# Designing a minibinder for a FadR/GntR regulator

The target, a FadR/GntR family transcriptional regulator from Roseobacteraceae (possibly one domain of it): MNGPEIAVVPEHDDDQELMTVLRRIAGTSPRDIMEVRMIVEPKAAAVSAANARPADLVAIRNAHDLAVASMESGTFEAWDGEFHKRIFESTRNDFLTTLHDILNAIRMRENWVEIKRRTFDPEQRIIYCDEHAAIYAAIESRDPARAASEMRRHIRTISRNLF

The starting binder, 90 residues long: MSYEELVEEAEELVARAEEIVEAVENGESSRRYSEVGLILFDFLFQIQNIYYEAVAQSGSDEDADEMQELVFELQTLFDALADYVEEHRR

Modelled complex:
Amino acid sequence: MNGPEIAVVPEHDDDQELMTVLRRIAGTSPRDIMEVRMIVEPKAAAVSAANARPADLVAIRNAHDLAVASMESGTFEAWDGEFHKRIFESTRNDFLTTLHDILNAIRMRENWVEIKRRTFDPEQRIIYCDEHAAIYAAIESRDPARAASEMRRHIRTISRNLF
Amino acid sequence: MSYEELVEEAEELVARAEEIVEAVENGESSRRYSEVGLILFDFLFQIQNIYYEAVAQSGSDEDADEMQELVFELQTLFDALADYVEEHRR
Repeated sequence: MNGPEIAVVPEHDDDQELMTVLRRIAGTSPRDIMEVRMIVEPKAAAVSAANARPADLVAIRNAHDLAVASMESGTFEAWDGEFHKRIFESTRNDFLTTLHDILNAIRMRENWVEIKRRTFDPEQRIIYCDEHAAIYAAIESRDPARAASEMRRHIRTISRNLF
Repeated sequence: MSYEELVEEAEELVARAEEIVEAVENGESSRRYSEVGLILFDFLFQIQNIYYEAVAQSGSDEDADEMQELVFELQTLFDALADYVEEHRR
């Protein structure tokens, strides 16, 4: 009964620690998110180049084409987000897809929306679309190294525009 | 689903989150803080998916702004829960 002090700590710790972790994830800074994107997204693009199936390629291409055709910034951003989401889904790794969903949910927080609004530049839309086209071409051609390098270039472009 | 139906789904998530947070704040919830936190955290993913589907269907910035406001409401409720839990350790 009275062995070494059995802490009631596990229930209190679990309850508080999980909420603390969730709060920290939700409040991750834009700079930290872009660092994670730089680590993860180039590799996700490489895996996509290796593993994407024909239906995945169609979905990625469609998101790209709809972003190019978008006349309004909100629609563009939605299809831009879909482009990246479809790449992660095409890796066939559910945890990578979940990780992308977490990153994307954080990017919808008010401090992110404000940074994107403050740094908006219509010419950047054209550059992003050209970079997406290069990423897609690498994935379609089954070139993992090029898919990674094109995605890395794209993430650097985003970082320079935001910061 | 239509844009209007997606807005209704997002509004339902916000309403459910409001009820959950209110129950916790009033001492009326029997759930652990961790359980409630995970529920609201999952709602953040659900409303994100609704946002992208609705905006892609609608194609207008005005509708994107409307959906973004619902996303902000849910995020505010999550933050309020997190603040409450921090202040009221069990």

The binder's second and third helices lie across a mostly helical site. There the target offers nonpolar surface at Met19, Leu22, Ala26, Ala105 and Met108, alongside charged Asp15, Arg23 and Arg109.

All structures and binding effects here are computed, not measured. Each trial mutates the reference, meaning the best binder so far, and is compared with it.

## Trial 1: lysine in place of Asp61

Problem: Asp61, in helix 3, hydrogen-bonds to target Ser73 and Gly74 but lies near negatively charged Glu72. What does reversing its charge do?

Solution: Predicted binding is about the same, so the reference stays. Lys61 only rests against target Gly74. Lost hydrogen bonds may offset the relief from repulsion.

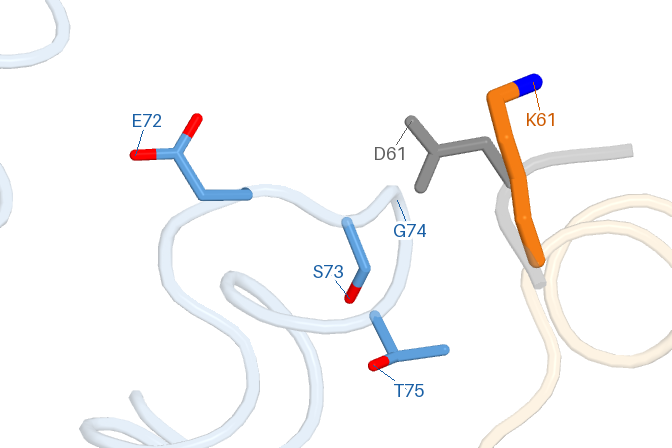
Lysine (orange) in place of Asp61 (gray), with target Glu72, Ser73, Gly74 and Thr75 in blue. Only one of the repeated predictions is pictured each time, with dashes for its possible hydrogen bonds; the text goes by what most predictions agree on, which may be fewer bonds.

## Trial 2: methionine in place of Phe45, serine in place of Asp61, isoleucine in place of Arg90

Problem: Phe45, in helix 2, contacts target Asp101, Ile102 and Ala105. Asp61 bonds to target Ser73 and Gly74, and terminal Arg90 grazes Gln16. How does replacing all three fare?

Solution: The set is predicted to be harmless, but is not kept. Met45 retains target Asp101 and Ile102, suggesting that a flexible nonpolar chain can serve. Ser61 and Ile90 make only faint contact.

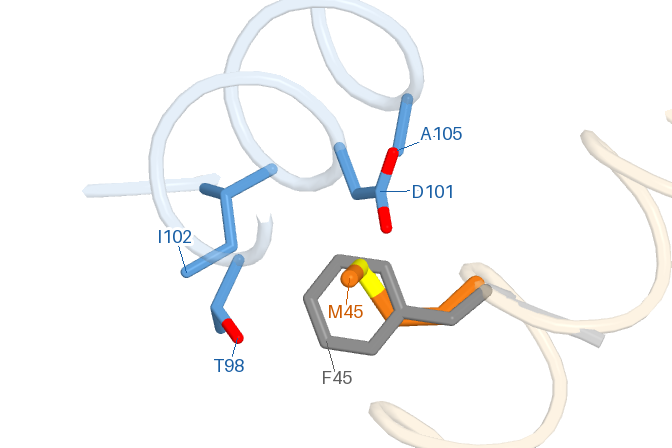
Methionine in place of Phe45, with target Asp101, Ile102 and Ala105.

## Trial 3: tryptophan in place of Phe45

Problem: Does a larger ring suit the same target patch, Asp101, Ile102 and Ala105?

Solution: This variant is predicted to bind worse. Tryptophan may be too bulky, but no reliable pose emerges to show it.

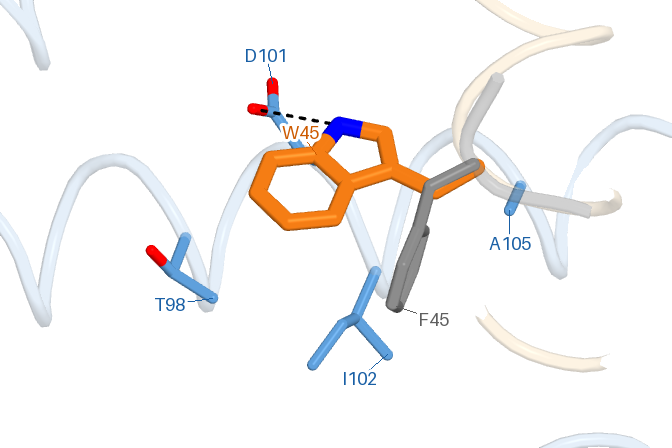
Tryptophan in place of Phe45, with target Asp101, Ile102 and Ala105.

## Trial 4: asparagine in place of Gln48, phenylalanine in place of Tyr52, isoleucine in place of Val71

Problem: Gln48 bonds to the target backbone at Asp101 and Ala105, while Tyr52 touches target Ala78 and Val71 touches Met108. Do conservative mutations matter here?

Solution: The predicted effect is neutral, and the reference stands. Shorter Asn48 loses the bonds, Phe52 adds target Met108, and Ile71 retains it. Gains and losses may cancel.

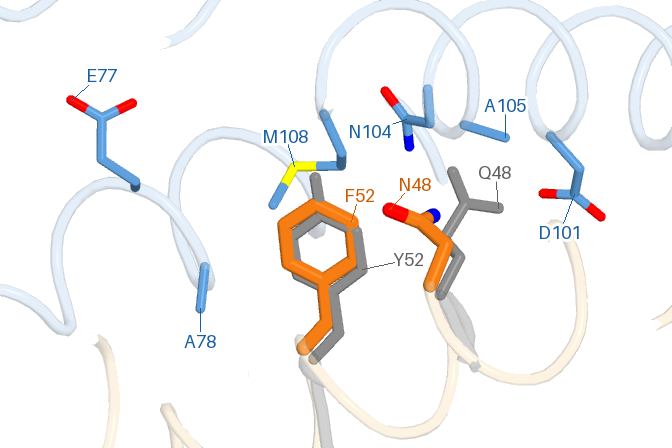
Asparagine in place of Gln48 and phenylalanine in place of Tyr52, with target Ala78, Ala105 and Met108.

## Trial 5: phenylalanine in place of Tyr33, leucine in place of Gln75

Problem: Tyr33 bonds through its backbone to target Asp15. Gln75, in helix 3, bonds to the target's Met108 backbone and touches Arg109. What if both become nonpolar?

Solution: The pair is predicted to be harmful, and its pose is uncertain. Leucine cannot supply glutamine's hydrogen bond, a possible cause, though neither mutation is tested alone.

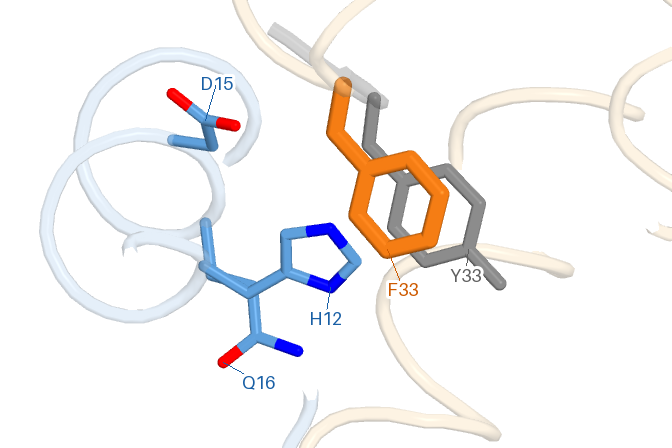
Phenylalanine in place of Tyr33, with target His12, Asp15 and Gln16.

## Trial 6: tryptophan in place of Tyr33, isoleucine in place of Leu81

Problem: Tyr33 lies against target Asp15, and Leu81 against target Met19. What follows from reshaping both?

Solution: The design is expected to be a far stronger binder and becomes the reference. Neither new residue touches the target steadily. Binder Leu38 gains target Asp15 and Met19, while binder Ser34 loses its bonds to Asp15. These contacts do not explain the gain.

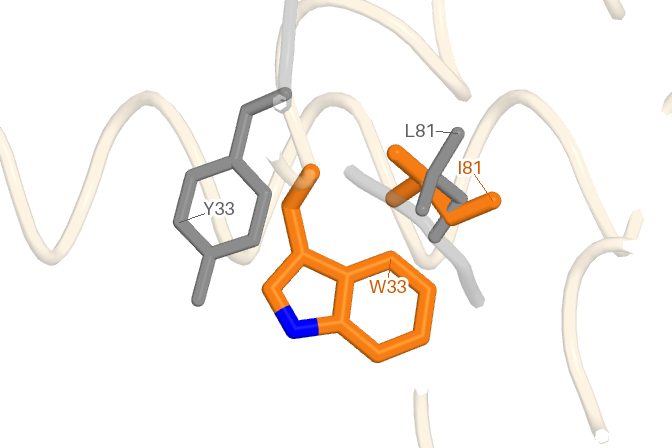
Tryptophan in place of Tyr33 and isoleucine in place of Leu81, with the old binder overlaid on the new pose and no target residue near enough to draw.

## Trial 7: leucine in place of Glu35, tryptophan in place of Tyr52

Problem: In helix 2, Glu35 grazes target Asp15, and Tyr52 now meets target Ala78, Asn104 and Met108. How does more nonpolar bulk fare?

Solution: The predicted effect is strongly negative. No dependable pose results, so crowding by Trp52 is only a guess.

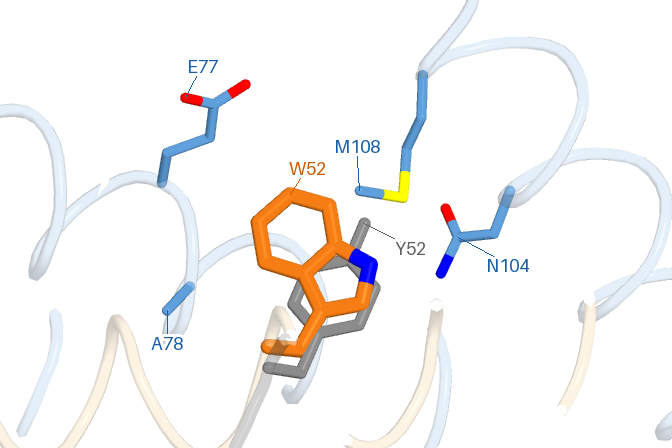
Tryptophan in place of Tyr52, with target Ala78, Asn104 and Met108.

## Trial 8: tryptophan in place of Gln75

Problem: Gln75 now touches only target Arg109. Does a large ring suit this spot?

Solution: The variant is predicted to bind far better and becomes the reference. Trp75 spans target Ala26, Ala105 and Arg109 and hydrogen-bonds to the Ala105 backbone. Its indole probably fills space beside the small alanines while offering an NH donor, which leucine lacks.

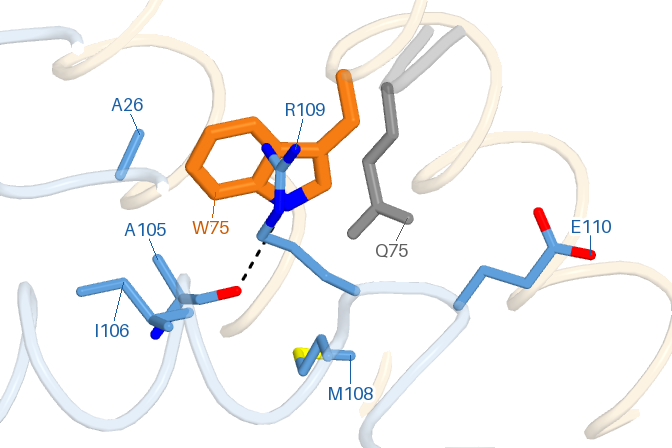
Tryptophan in place of Gln75, with target Ala26, Ala105 and Arg109.

## Trial 9: arginine in place of Ser60, isoleucine in place of Gln68, tyrosine in place of Trp75

Problem: Loop residue Ser60 skims target Glu72 and Thr75, Gln68 bonds to the target's Met108 backbone, and Trp75 bridges target Ala26 and Ala105. What do these mutations do together?

Solution: A much weaker binder is expected. The pose shifts, Ile68 loses the bond, and Arg60 remains peripheral. Tyr75 bonds to target Ala105 but misses Ala26, hinting that tryptophan's breadth matters, although the cause is not isolated.

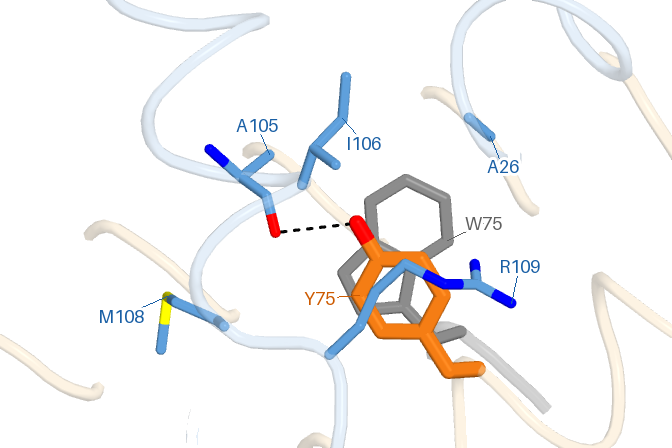
Tyrosine in place of Trp75, with target Ala26, Ala105 and Arg109.

## Trial 10: serine in place of Arg32, leucine in place of Val55

Problem: Loop residue Arg32 touches target Asp15, and Val55 in helix 2 touches target Gly74 and Ala78. Does resizing them matter?

Solution: Predicted binding hardly moves, and the reference stays. Ser32 bonds to target Asp15, while Leu55 trades target Ala78 for a backbone bond to Thr75, perhaps an even exchange.

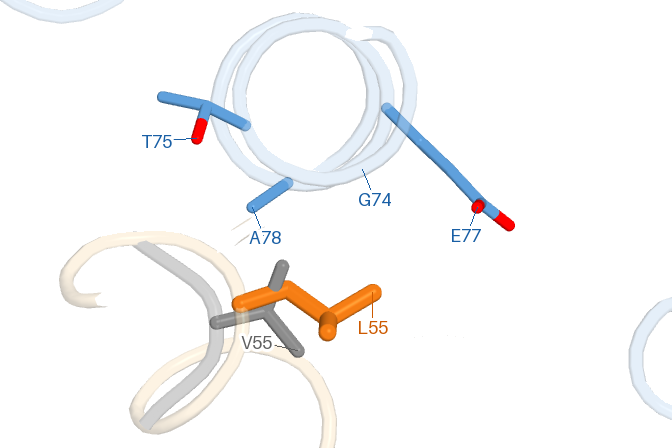
Leucine in place of Val55, with target Gly74, Thr75 and Ala78.

## Trial 11: histidine in place of Gln48, asparagine in place of His88

Problem: Gln48 now bonds to target Asp101 and Asn104, and the His88 backbone to target Gln16. What happens with different polar groups?

Solution: The pair is predicted to be very harmful. His48 touches target Asn104 and Met108 without hydrogen bonding, and Asn88 scarcely reaches Gln16. Lost bonds may contribute, but trial 4 tolerates their loss at position 48, so ring shape or position 88 may also matter.

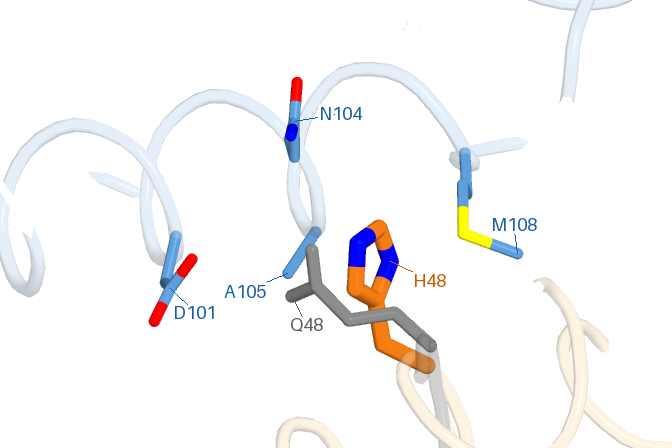
Histidine in place of Gln48, with target Asp101, Asn104 and Met108.

## Trial 12: aspartate in place of Glu25, phenylalanine in place of Tyr51

Problem: Glu25, in helix 1, has no lasting target contact, and Tyr51 leans on target Met108. What does trimming both do?

Solution: The mutations are predicted to be harmless, but are not carried forward. Asp25 stays off the interface and Phe51 retains target Met108, suggesting that the hydroxyl is dispensable.

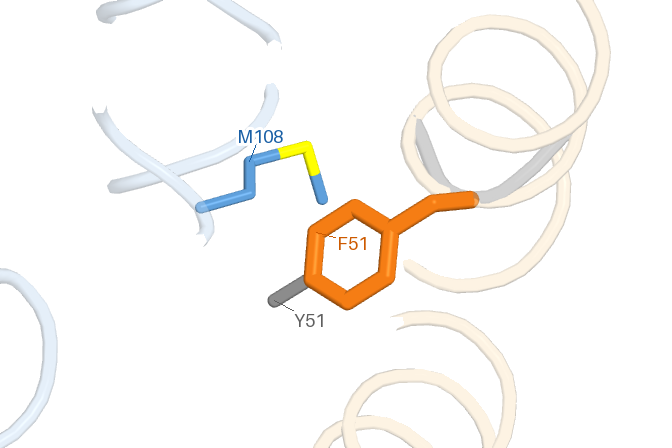
Phenylalanine in place of Tyr51, with target Met108.

## Trial 13: leucine in place of Glu25, phenylalanine in place of Trp33, aspartate in place of Glu35

Problem: Neither glutamate contacts the target steadily, and Trp33 only brushes target Asp15 and Met19. What comes of changing them?

Solution: The predicted effect is positive, and all three enter the reference. The Phe33 backbone bonds to target Asp15, while Leu25 and Asp35 make no lasting contact. Helix 2 may sit better, but no single mutation can be credited.

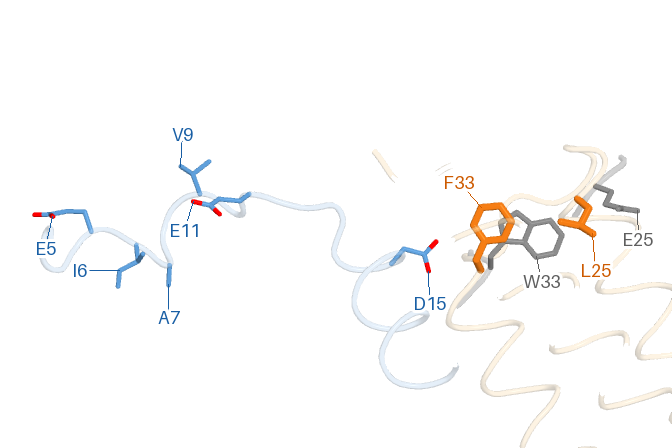
Phenylalanine in place of Trp33 and leucine in place of Glu25, with target Ile6, Val9, Glu11 and Asp15.

## Trial 14: leucine in place of Phe41, asparagine in place of Asp79

Problem: Phe41 covers target Leu22 and Ala26, and Asp79 forms a salt bridge with target Arg109. What does removing the ring and the charge do?

Solution: The design is predicted to bind far worse. Leu41 hardly reaches target Leu22, and Asn79 only grazes Arg109. Lost packing, the lost salt bridge or both could be responsible.

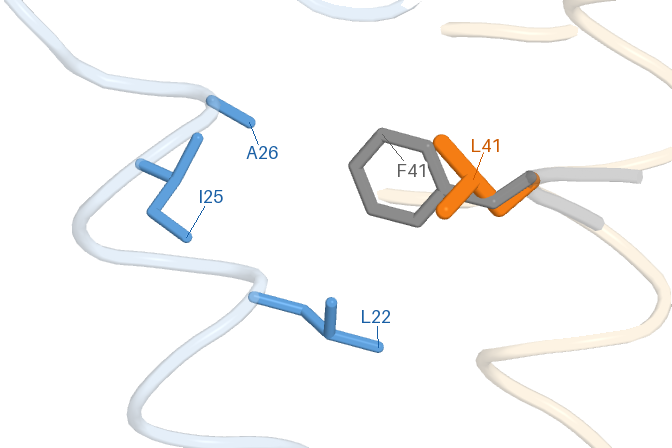
Leucine in place of Phe41, with target Leu22, Ile25 and Ala26.

## Trial 15: leucine in place of Ala82

Problem: Ala82, in helix 3, sits against target Arg23. How does a longer side chain fare?

Solution: A weaker binder is expected. Leu82 keeps that contact and adds a backbone bond, but binder Phe78 loses target Leu22 and Arg23. The added bulk probably disturbs this neighbor.

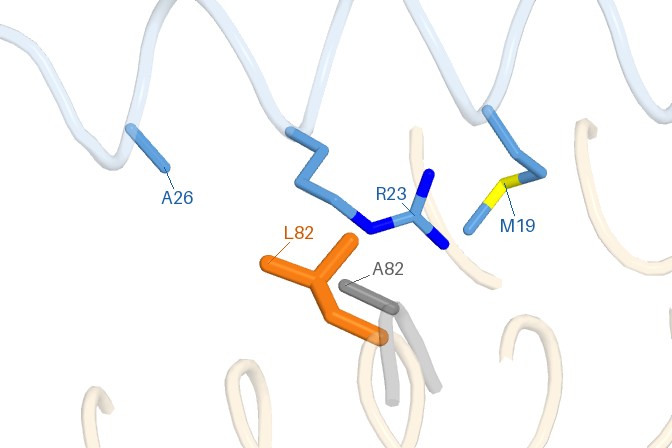
Leucine in place of Ala82, with target Met19, Arg23 and Ala26.

## Trial 16: leucine in place of Phe45

Problem: Phe45 now contacts target Asp101 and Ile102. Does a branched chain suit them?

Solution: The mutation is predicted to be harmful. Leu45 retains both partners, so local contacts do not explain this, though binder Arg32 loses a salt bridge to target Asp14. Leucine may fit less well than flat phenylalanine or flexible methionine.

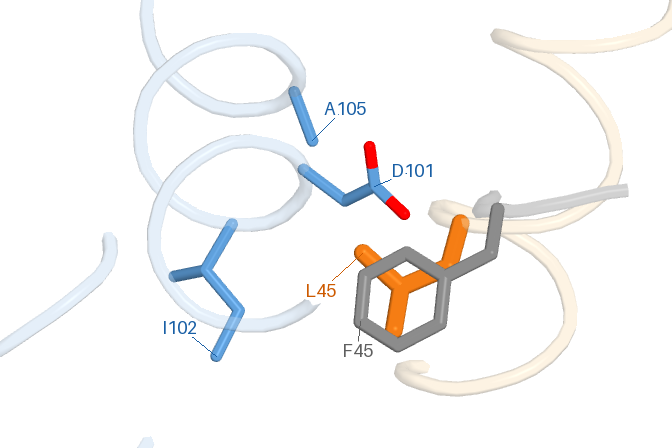
Leucine in place of Phe45, with target Asp101, Ile102 and Ala105.

## The final design

The best design is the reference from trial 13: MSYEELVEEAEELVARAEEIVEAVLNGESSRRFSDVGLILFDFLFQIQNIYYEAVAQSGSDEDADEMQELVFELWTLFDAIADYVEEHRR

It carries Leu25, Phe33, Asp35, Trp75 and Ile81. Its interface is modelled with confidence, and it is predicted to bind far better than the start.

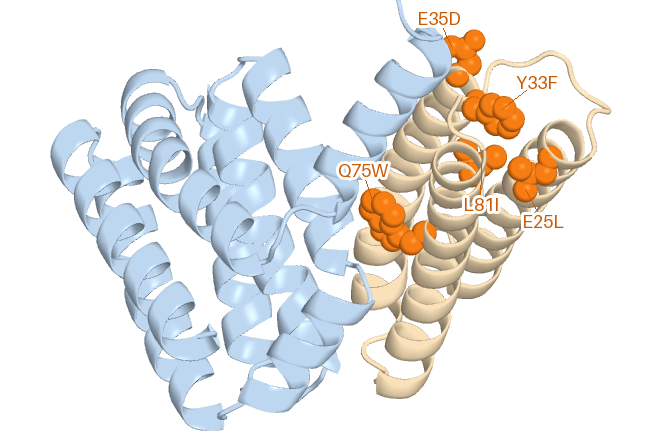
The final complex, with the target pale blue, the binder pale orange and side chains that differ from the start as orange spheres.

## What this target wants

The predictions most clearly favor tryptophan at binder position 75, reaching target Ala26 while bonding to the Ala105 backbone. They also favor keeping aromatic Phe41 and Phe78 over target Leu22 and Ala26, Phe45 against target Ile102, and polar Gln48 beside target Asp101 and Asn104. Acidic Asp79 and Asp83 pair with target Arg109 and Arg23, and binder residues 32 to 34 engage target Asp15, though these roles are not tested singly.

Binder positions 51, 55 and 61 appear tolerant of the mutations tried. The predictions disfavor tryptophan or leucine at 45 and leucine in place of small Ala82. With less certainty, because other mutations accompany them, they also argue against Leu41, His48, Trp52, Asn79, and leucine or tyrosine at 75.